Tuning a minibinder against a bacterial SnoaL-like protein

The target is a bacterial SnoaL-like domain-containing protein, possibly shown here as just one domain. Its site combines strands, loops and a helical stretch.

Target sequence: MSDTLEARLDALETRLRAAEDQLEIQNLLMTYGPLVDSATAEPAGKLWVEGGGYSFTLPDGGTRRLEAPDEIAGMYGWPGHLDLVNTGCAHLTATPKITVRGDEAEASGYSMVILREGERWFLWRAAVNHWTLKRTPDGWRIAERLNRALDGSEDSHAIMRKVLAA

Starting binder, 89 residues: MKKLKNGKFTKEEKKKIIKILFDWGGYQPTERSYKKILEALKEEGFLVDFKNMTEEDIEEFVELAKELFPDISEESLTNLFKIFFKKLA

Backbone model:
Amino acid sequence: MSDTLEARLDALETRLRAAEDQLEIQNLLMTYGPLVDSATAEPAGKLWVEGGGYSFTLPDGGTRRLEAPDEIAGMYGWPGHLDLVNTGCAHLTATPKITVRGDEAEASGYSMVILREGERWFLWRAAVNHWTLKRTPDGWRIAERLNRALDGSEDSHAIMRKVLAA
Amino acid sequence: MKKLKNGKFTKEEKKKIIKILFDWGGYQPTERSYKKILEALKEEGFLVDFKNMTEEDIEEFVELAKELFPDISEESLTNLFKIFFKKLA
Repeated sequence: MSDTLEARLDALETRLRAAEDQLEIQNLLMTYGPLVDSATAEPAGKLWVEGGGYSFTLPDGGTRRLEAPDEIAGMYGWPGHLDLVNTGCAHLTATPKITVRGDEAEASGYSMVILREGERWFLWRAAVNHWTLKRTPDGWRIAERLNRALDGSEDSHAIMRKVLAA
Repeated sequence: MKKLKNGKFTKEEKKKIIKILFDWGGYQPTERSYKKILEALKEEGFLVDFKNMTEEDIEEFVELAKELFPDISEESLTNLFKIFFKKLA
């Protein structure tokens, strides 16, 4: 009887930890947009592990990778980014699908950028993302983020299909 | 009182021009981005003849940009400069 109760408590604690991991990762990913849109550069870069990366597509479909924390934080100090912040912008992250495997996780989901022009807001970029994540002593952090524009390419579709990988 | 340069640029001046292009244009430039690039170039005293850029000129900018952005492929840098120069012409 006490062994069965201990086994039940262990199972409940495991399920609770799994649910807490899901929520913590969701909150981590939802923190990105407000930090970027307010030019809060240093905390934005610290959403990644040191040496982690943020990769995004170029107009020709190629990719550039920025290394965390300094290159990522540095991007939010660029004059072009500060101009967007001062005009008004929103980097939106849709609720991603999150799969946790022990101390590692992955997420897949859409993101969008809304820009302000005069008194109107418009969608400037739509993208699909794949994140890998690691548990650290300070909580969950992004290891790698790949952001691919929704351009109808097979590469973008391949990233979308990662939602099937479990 | 900034001096406009008539199209002969040193290696270091070309690197400064490249930084202006990427600092304001980024990787997904808007129409506002191009206006800001032209303003920044003028403020730094650069008169750039984008209309008459040759393939050799693009190659020179690409070689210098590889030093600044080693993670971007030569093909992608070439395409970026073609896009920038066409829009700024």

Nothing here is measured: every structure and every outcome is a prediction. Initially, binder Asp23, Trp24 and Arg32 meet the target's helical stretch from Pro79 to Asp83, and the binder loop at 27–30 reaches target Phe56 and Trp124. Binder Asp71 pairs with target Arg64, while the binder's fourth helix lies against target Pro59 and Asp60. Each design mutates the baseline, the best binder so far.

1. Problem: What happens with Y27A in the loop and R32K in helix 2? Solution: Affinity is expected to stay about the same, so the baseline stands. Tyr27 touches target Phe56, Leu58, Arg64 and Trp78, whereas alanine retains only Phe56. Lys32 preserves arginine's salt bridge to target Asp83 and adds a hydrogen bond to target Thr87. Gains and losses may cancel.

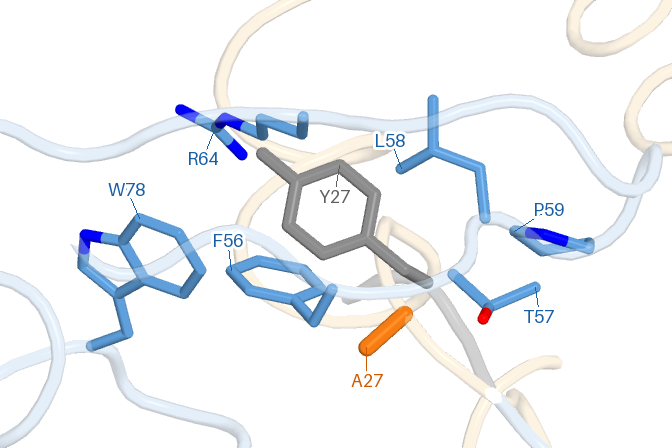
Y27A near target Phe56, Leu58, Arg64 and Trp78, with the old side chain gray, the new one orange and target residues blue. The close-ups each come from a single predicted structure, whose polar contacts are dashed; only those that persist from model to model count as bonds in the text.

2. Problem: How do D23T and W24I, both in helix 1, fare? Solution: The pair is expected to reduce affinity and is dropped. Asp23 and Trp24 normally cover target Pro79 and Gly80, but the mutant cannot be placed reliably. Branched side chains may suit this helix poorly, and isoleucine lacks tryptophan's broad face.

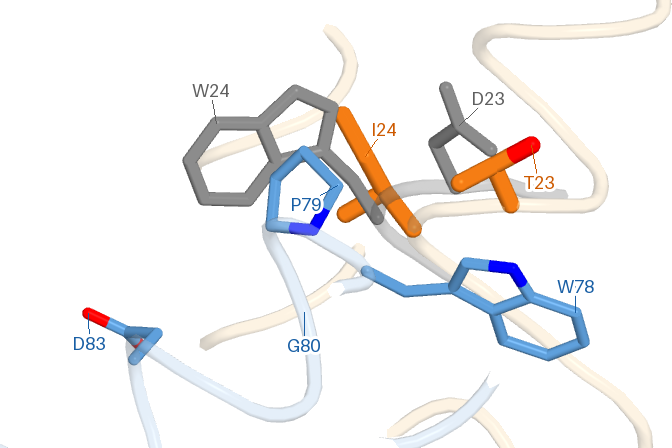
D23T and W24I beside target Pro79, Gly80 and Asp83.

3. Problem: What follows from the loop mutations Y27I and F69L? Solution: This design is expected to enhance affinity and becomes the baseline. Ile27 keeps greasy contact with target Phe56 and Trp78, while Leu69 only grazes the target Arg64 that phenylalanine leans on. Binder Gln28, Pro29 and Arg32 gain contacts, so the surrounding segment may seat better. Neither mutation is isolated.

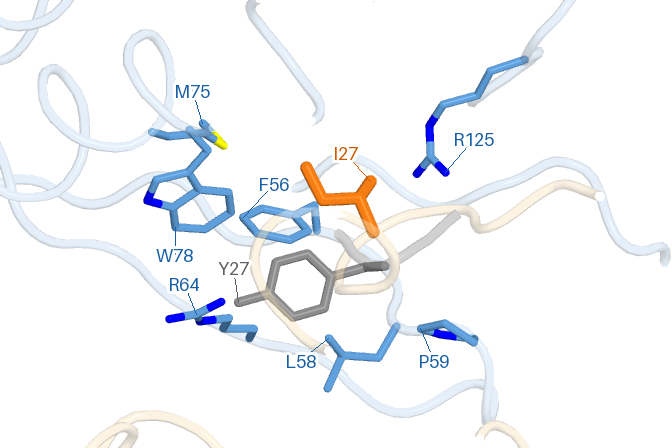
Y27I among target Phe56, Arg64 and Trp78.

4. Problem: What about S33T and K42E in helix 2? Solution: These are expected to enhance affinity, and both join the baseline. Neither position touches the target consistently, before or after, so contacts do not explain the gain.

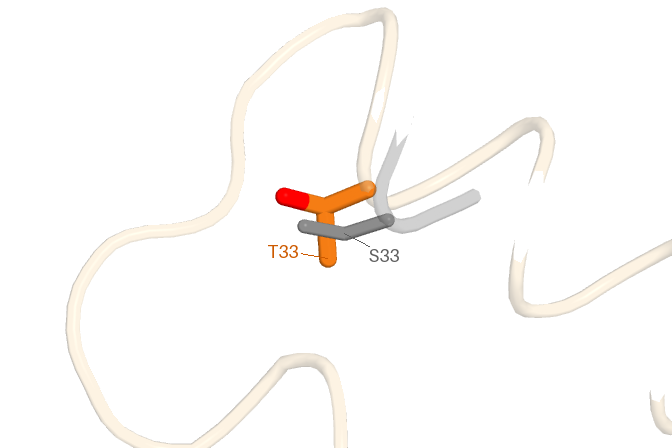
S33T, with no target residue close enough to draw.

5. Problem: What if P29S in the loop accompanies L80A in helix 4? Solution: The design is expected to reduce affinity sharply and is discarded. Baseline Pro29 and Leu80 both touch target Pro59, with Leu80 also covering target Leu58 and Asp60. The mutant's placement is uncertain, perhaps because smaller residues strip away this nonpolar cover.

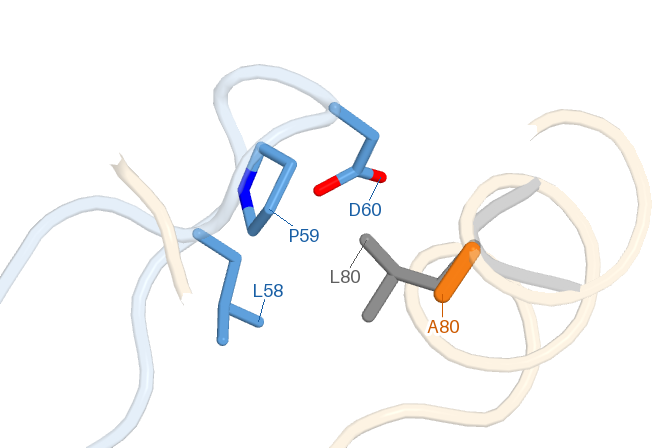
L80A next to target Leu58, Pro59 and Asp60.

6. Problem: How do loop mutations D71S and I72T combine with I83V in helix 4? Solution: Together they are expected to reduce affinity greatly, leaving the baseline in place. Ser71 trades the salt bridge with target Arg64 for a hydrogen bond to target Glu71. Thr72 bonds to the backbone of target Arg65 but loses target Leu58, and Val83 scarcely reaches target Asp60. The new hydrogen bonds seem poor compensation for lost charge pairing and packing.

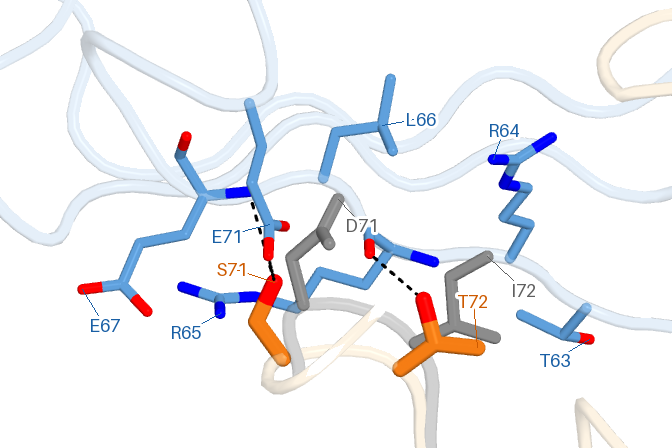
D71S and I72T near target Arg64, Arg65 and Glu71.

7. Problem: What do D23I, R32Y and D71Y do across helices 1 and 2 and a loop? Solution: They are expected to reduce affinity steeply and are set aside. No dependable binding arrangement emerges. Isoleucine alters the residue facing target Pro79, and neutral tyrosines cannot reproduce the salt bridges to target Asp83 and Arg64, a plausible cause.

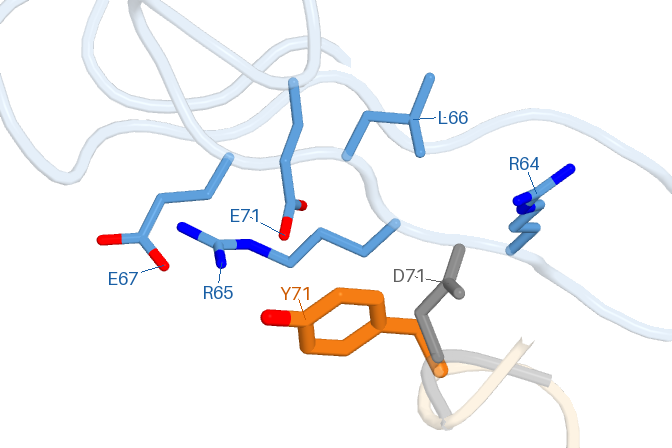
D71Y near target Arg64, Arg65 and Glu71.

8. Problem: What comes of E31D and R32S in helix 2, plus D71N? Solution: This trio is expected to reduce affinity severely, so the baseline holds. Glu31 has no lasting target contact, but the other mutations remove the charges facing target Asp83 and Arg64. The complex is not reliably modelled, again suggesting that at least one salt bridge matters.

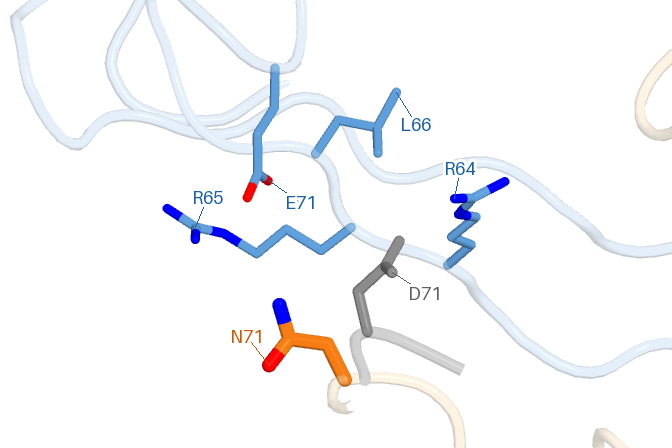
D71N beside target Arg64 and Glu71.

9. Problem: How does the binder respond to loop mutations L69R and I72P, with E75S in helix 4? Solution: The result is expected to reduce affinity greatly and is not kept. Its position on the target is unresolved. Arg69 might repel target Arg64, which Leu69 just brushes, and proline may distort the loop where Ile72 meets target Leu58 and Arg64. Glu75 has no regular contact to lose.

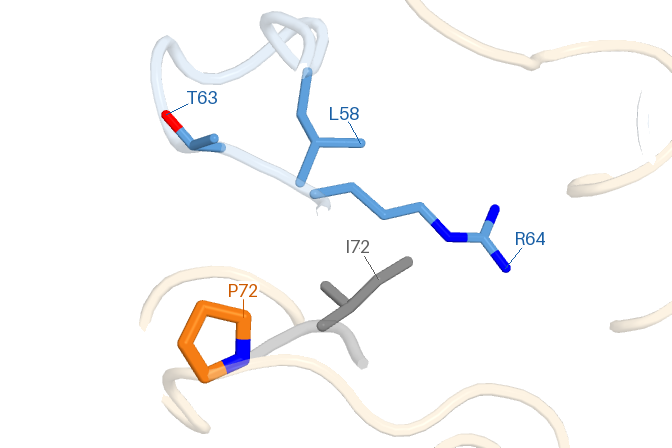
I72P near target Leu58 and Arg64.

10. Problem: What is the effect of R32K, I72L and L80F, which each preserve chemical class? Solution: They are expected to reduce affinity sharply, and the baseline remains. No trustworthy complex results. Lys32 appears tolerable in design 1, so suspicion falls on the altered shapes at 72 and 80, both normally against target Leu58.

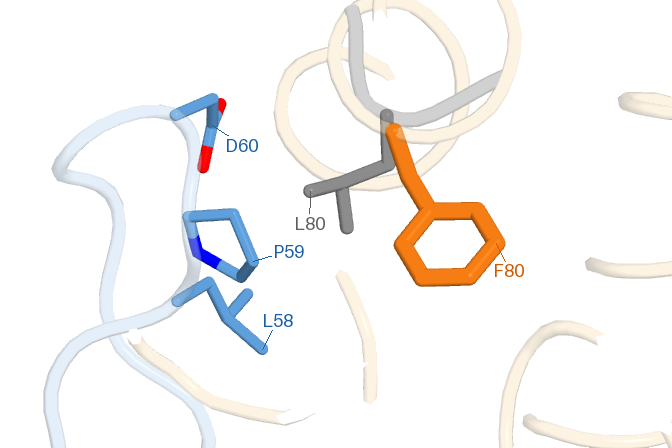
L80F beside target Leu58, Pro59 and Asp60.

11. Problem: Where do D71H and I72V lead alongside N79E in helix 4? Solution: This combination is expected to reduce affinity heavily and is dropped. Its docking is uncertain, but histidine lacks the negative charge for target Arg64, and valine shortens the neighbouring packing. Glu79 might also repel target Asp60, to which Asn79 hydrogen-bonds.

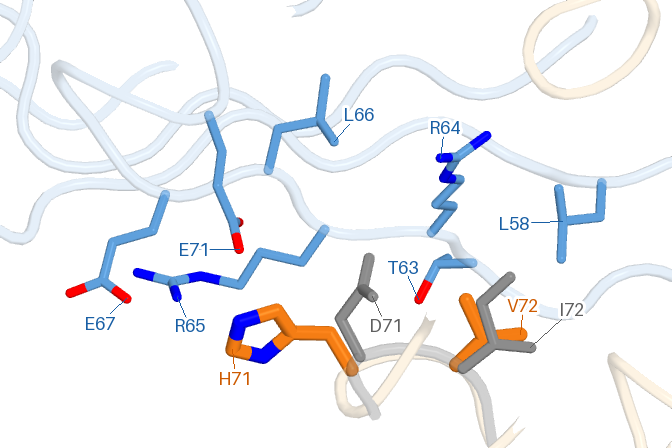
D71H and I72V near target Leu58, Arg64 and Glu71.

12. Problem: What happens when K14L and L21I in helix 1 accompany I27F? Solution: The three are expected to enhance affinity and form the new baseline. Positions 14 and 21 stay off the interface. Where Ile27 now touches only target Phe56, Phe27 also reaches target Tyr54, Met75 and Arg125. The backbones of binder Phe27 and Gln28 hydrogen-bond to target Arg125, and Gln28 bonds to target Asn147, though some earlier hydrogen bonds disappear. The ring plausibly fills an aromatic pocket, but its contribution is not isolated.

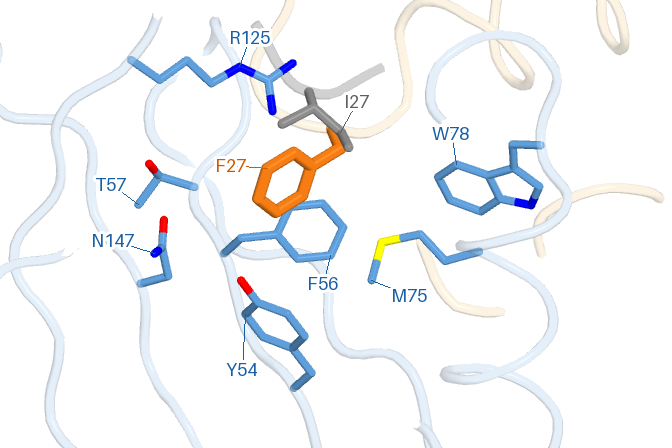
I27F among target Tyr54, Phe56, Met75 and Arg125.

13. Problem: How do L69V in the loop and L80W in helix 4 perform? Solution: They are expected to reduce affinity greatly and are not retained. Val69, like leucine, only skims target Arg64. Trp80 keeps target Leu58 but loses Pro59 and Asp60, and hydrogen bonds from binder Phe27 and Gln28 to target Arg125 and Asn147 are lost. The bulky ring may unseat the binder.

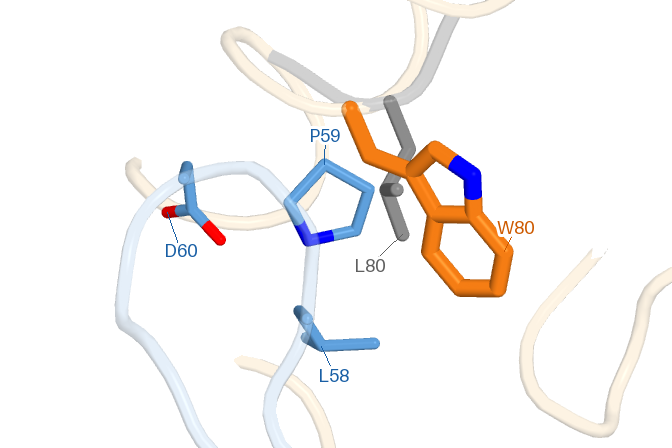
L80W next to target Leu58, Pro59 and Asp60.

14. Problem: What does W24F in helix 1 do together with I72Q? Solution: This pairing is expected to reduce affinity steeply, so the baseline stays. No convincing placement is found. Phenylalanine offers less surface than Trp24 to target Pro79, Gly80 and Asp83, while glutamine makes the contact with target Arg64 polar. Either could be responsible.

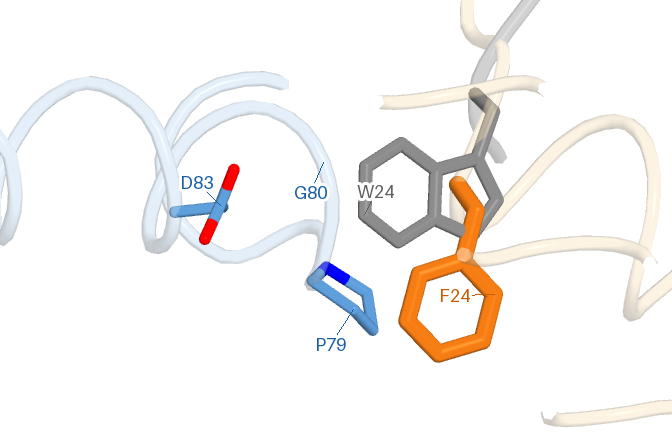
W24F facing target Pro79, Gly80 and Asp83.

15. Problem: What results from loop mutations F27G and T30S, with K36Y in helix 2? Solution: The design is expected to reduce affinity severely and is discarded. Gly27 vacates the aromatic pocket, and Ser30 hardly meets target Trp124, which Thr30 both touches and hydrogen-bonds. Tyr36 reaches target Pro79 and Gly80 but forfeits lysine's salt bridge to Asp83. Glycine's flexibility may also loosen the loop.

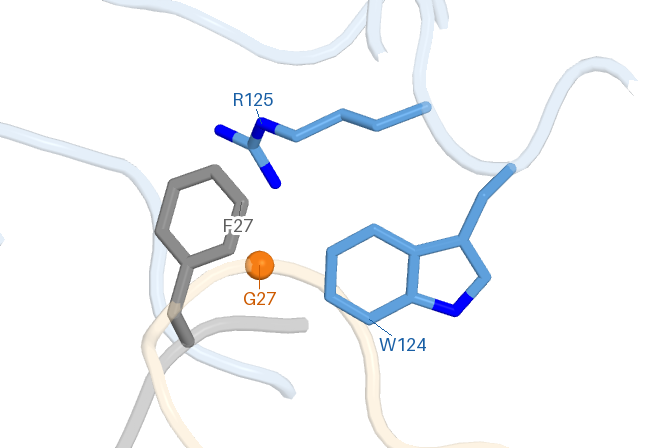
F27G near target Trp124 and Arg125.

16. Problem: What do F27E and R32W bring? Solution: They are expected to reduce affinity sharply, leaving the baseline unchanged. Glu27 forms a salt bridge with target Arg125 but loses target Tyr54 and Met75. Trp32 gains target Glu117 and Phe122 while giving up Asp83 and Thr87. Binder Asp23 and Trp24 also leave target Pro79, suggesting that the new contacts come at the cost of established ones.

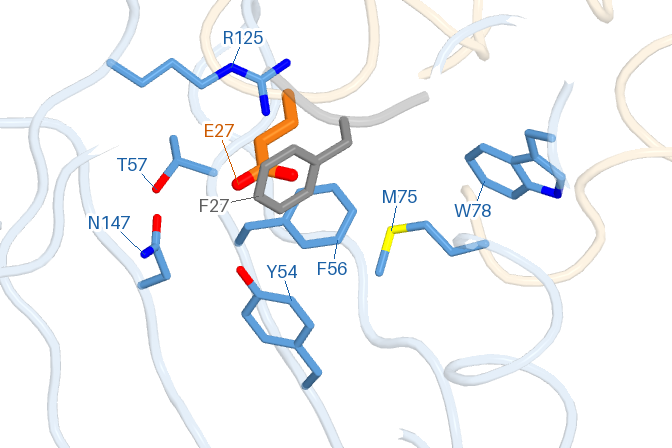
F27E among target Tyr54, Phe56, Met75 and Arg125.

The best binder is design 12, carrying K14L, L21I, Y27F, S33T, K42E and F69L. It is expected to enhance affinity greatly over the start, and its interface is modelled with confidence.

Final sequence: MKKLKNGKFTKEELKKIIKIIFDWGGFQPTERTYKKILEALEEEGFLVDFKNMTEEDIEEFVELAKELLPDISEESLTNLFKIFFKKLA

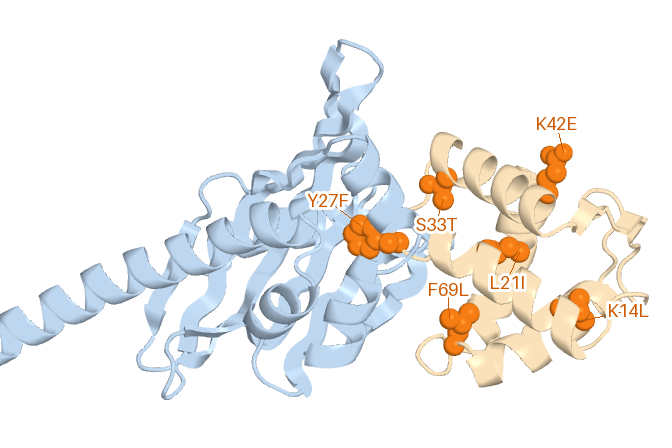
The final complex, with the target pale blue, the binder pale orange and side chains that differ from the start as orange spheres.

What does this target want? Mutations come in groups, so individual preferences remain inferences. The predictions favor phenylalanine at binder position 27, among target Tyr54, Phe56 and Met75, with binder Gln28, Pro29 and Thr30 securing the loop. They favor positive binder residues at 32 and 36 for target Asp83, and aspartate at 71 for target Arg64. Shape also appears important: binder Asp23 and Trp24 over target Pro79 and Gly80, binder Ile72 against target Arg64, and binder Leu80 along target Leu58 to Asp60. They disfavor glycine or glutamate at binder 27, giving up those salt bridges, reshaping 24 or 72, and making 80 much smaller or larger.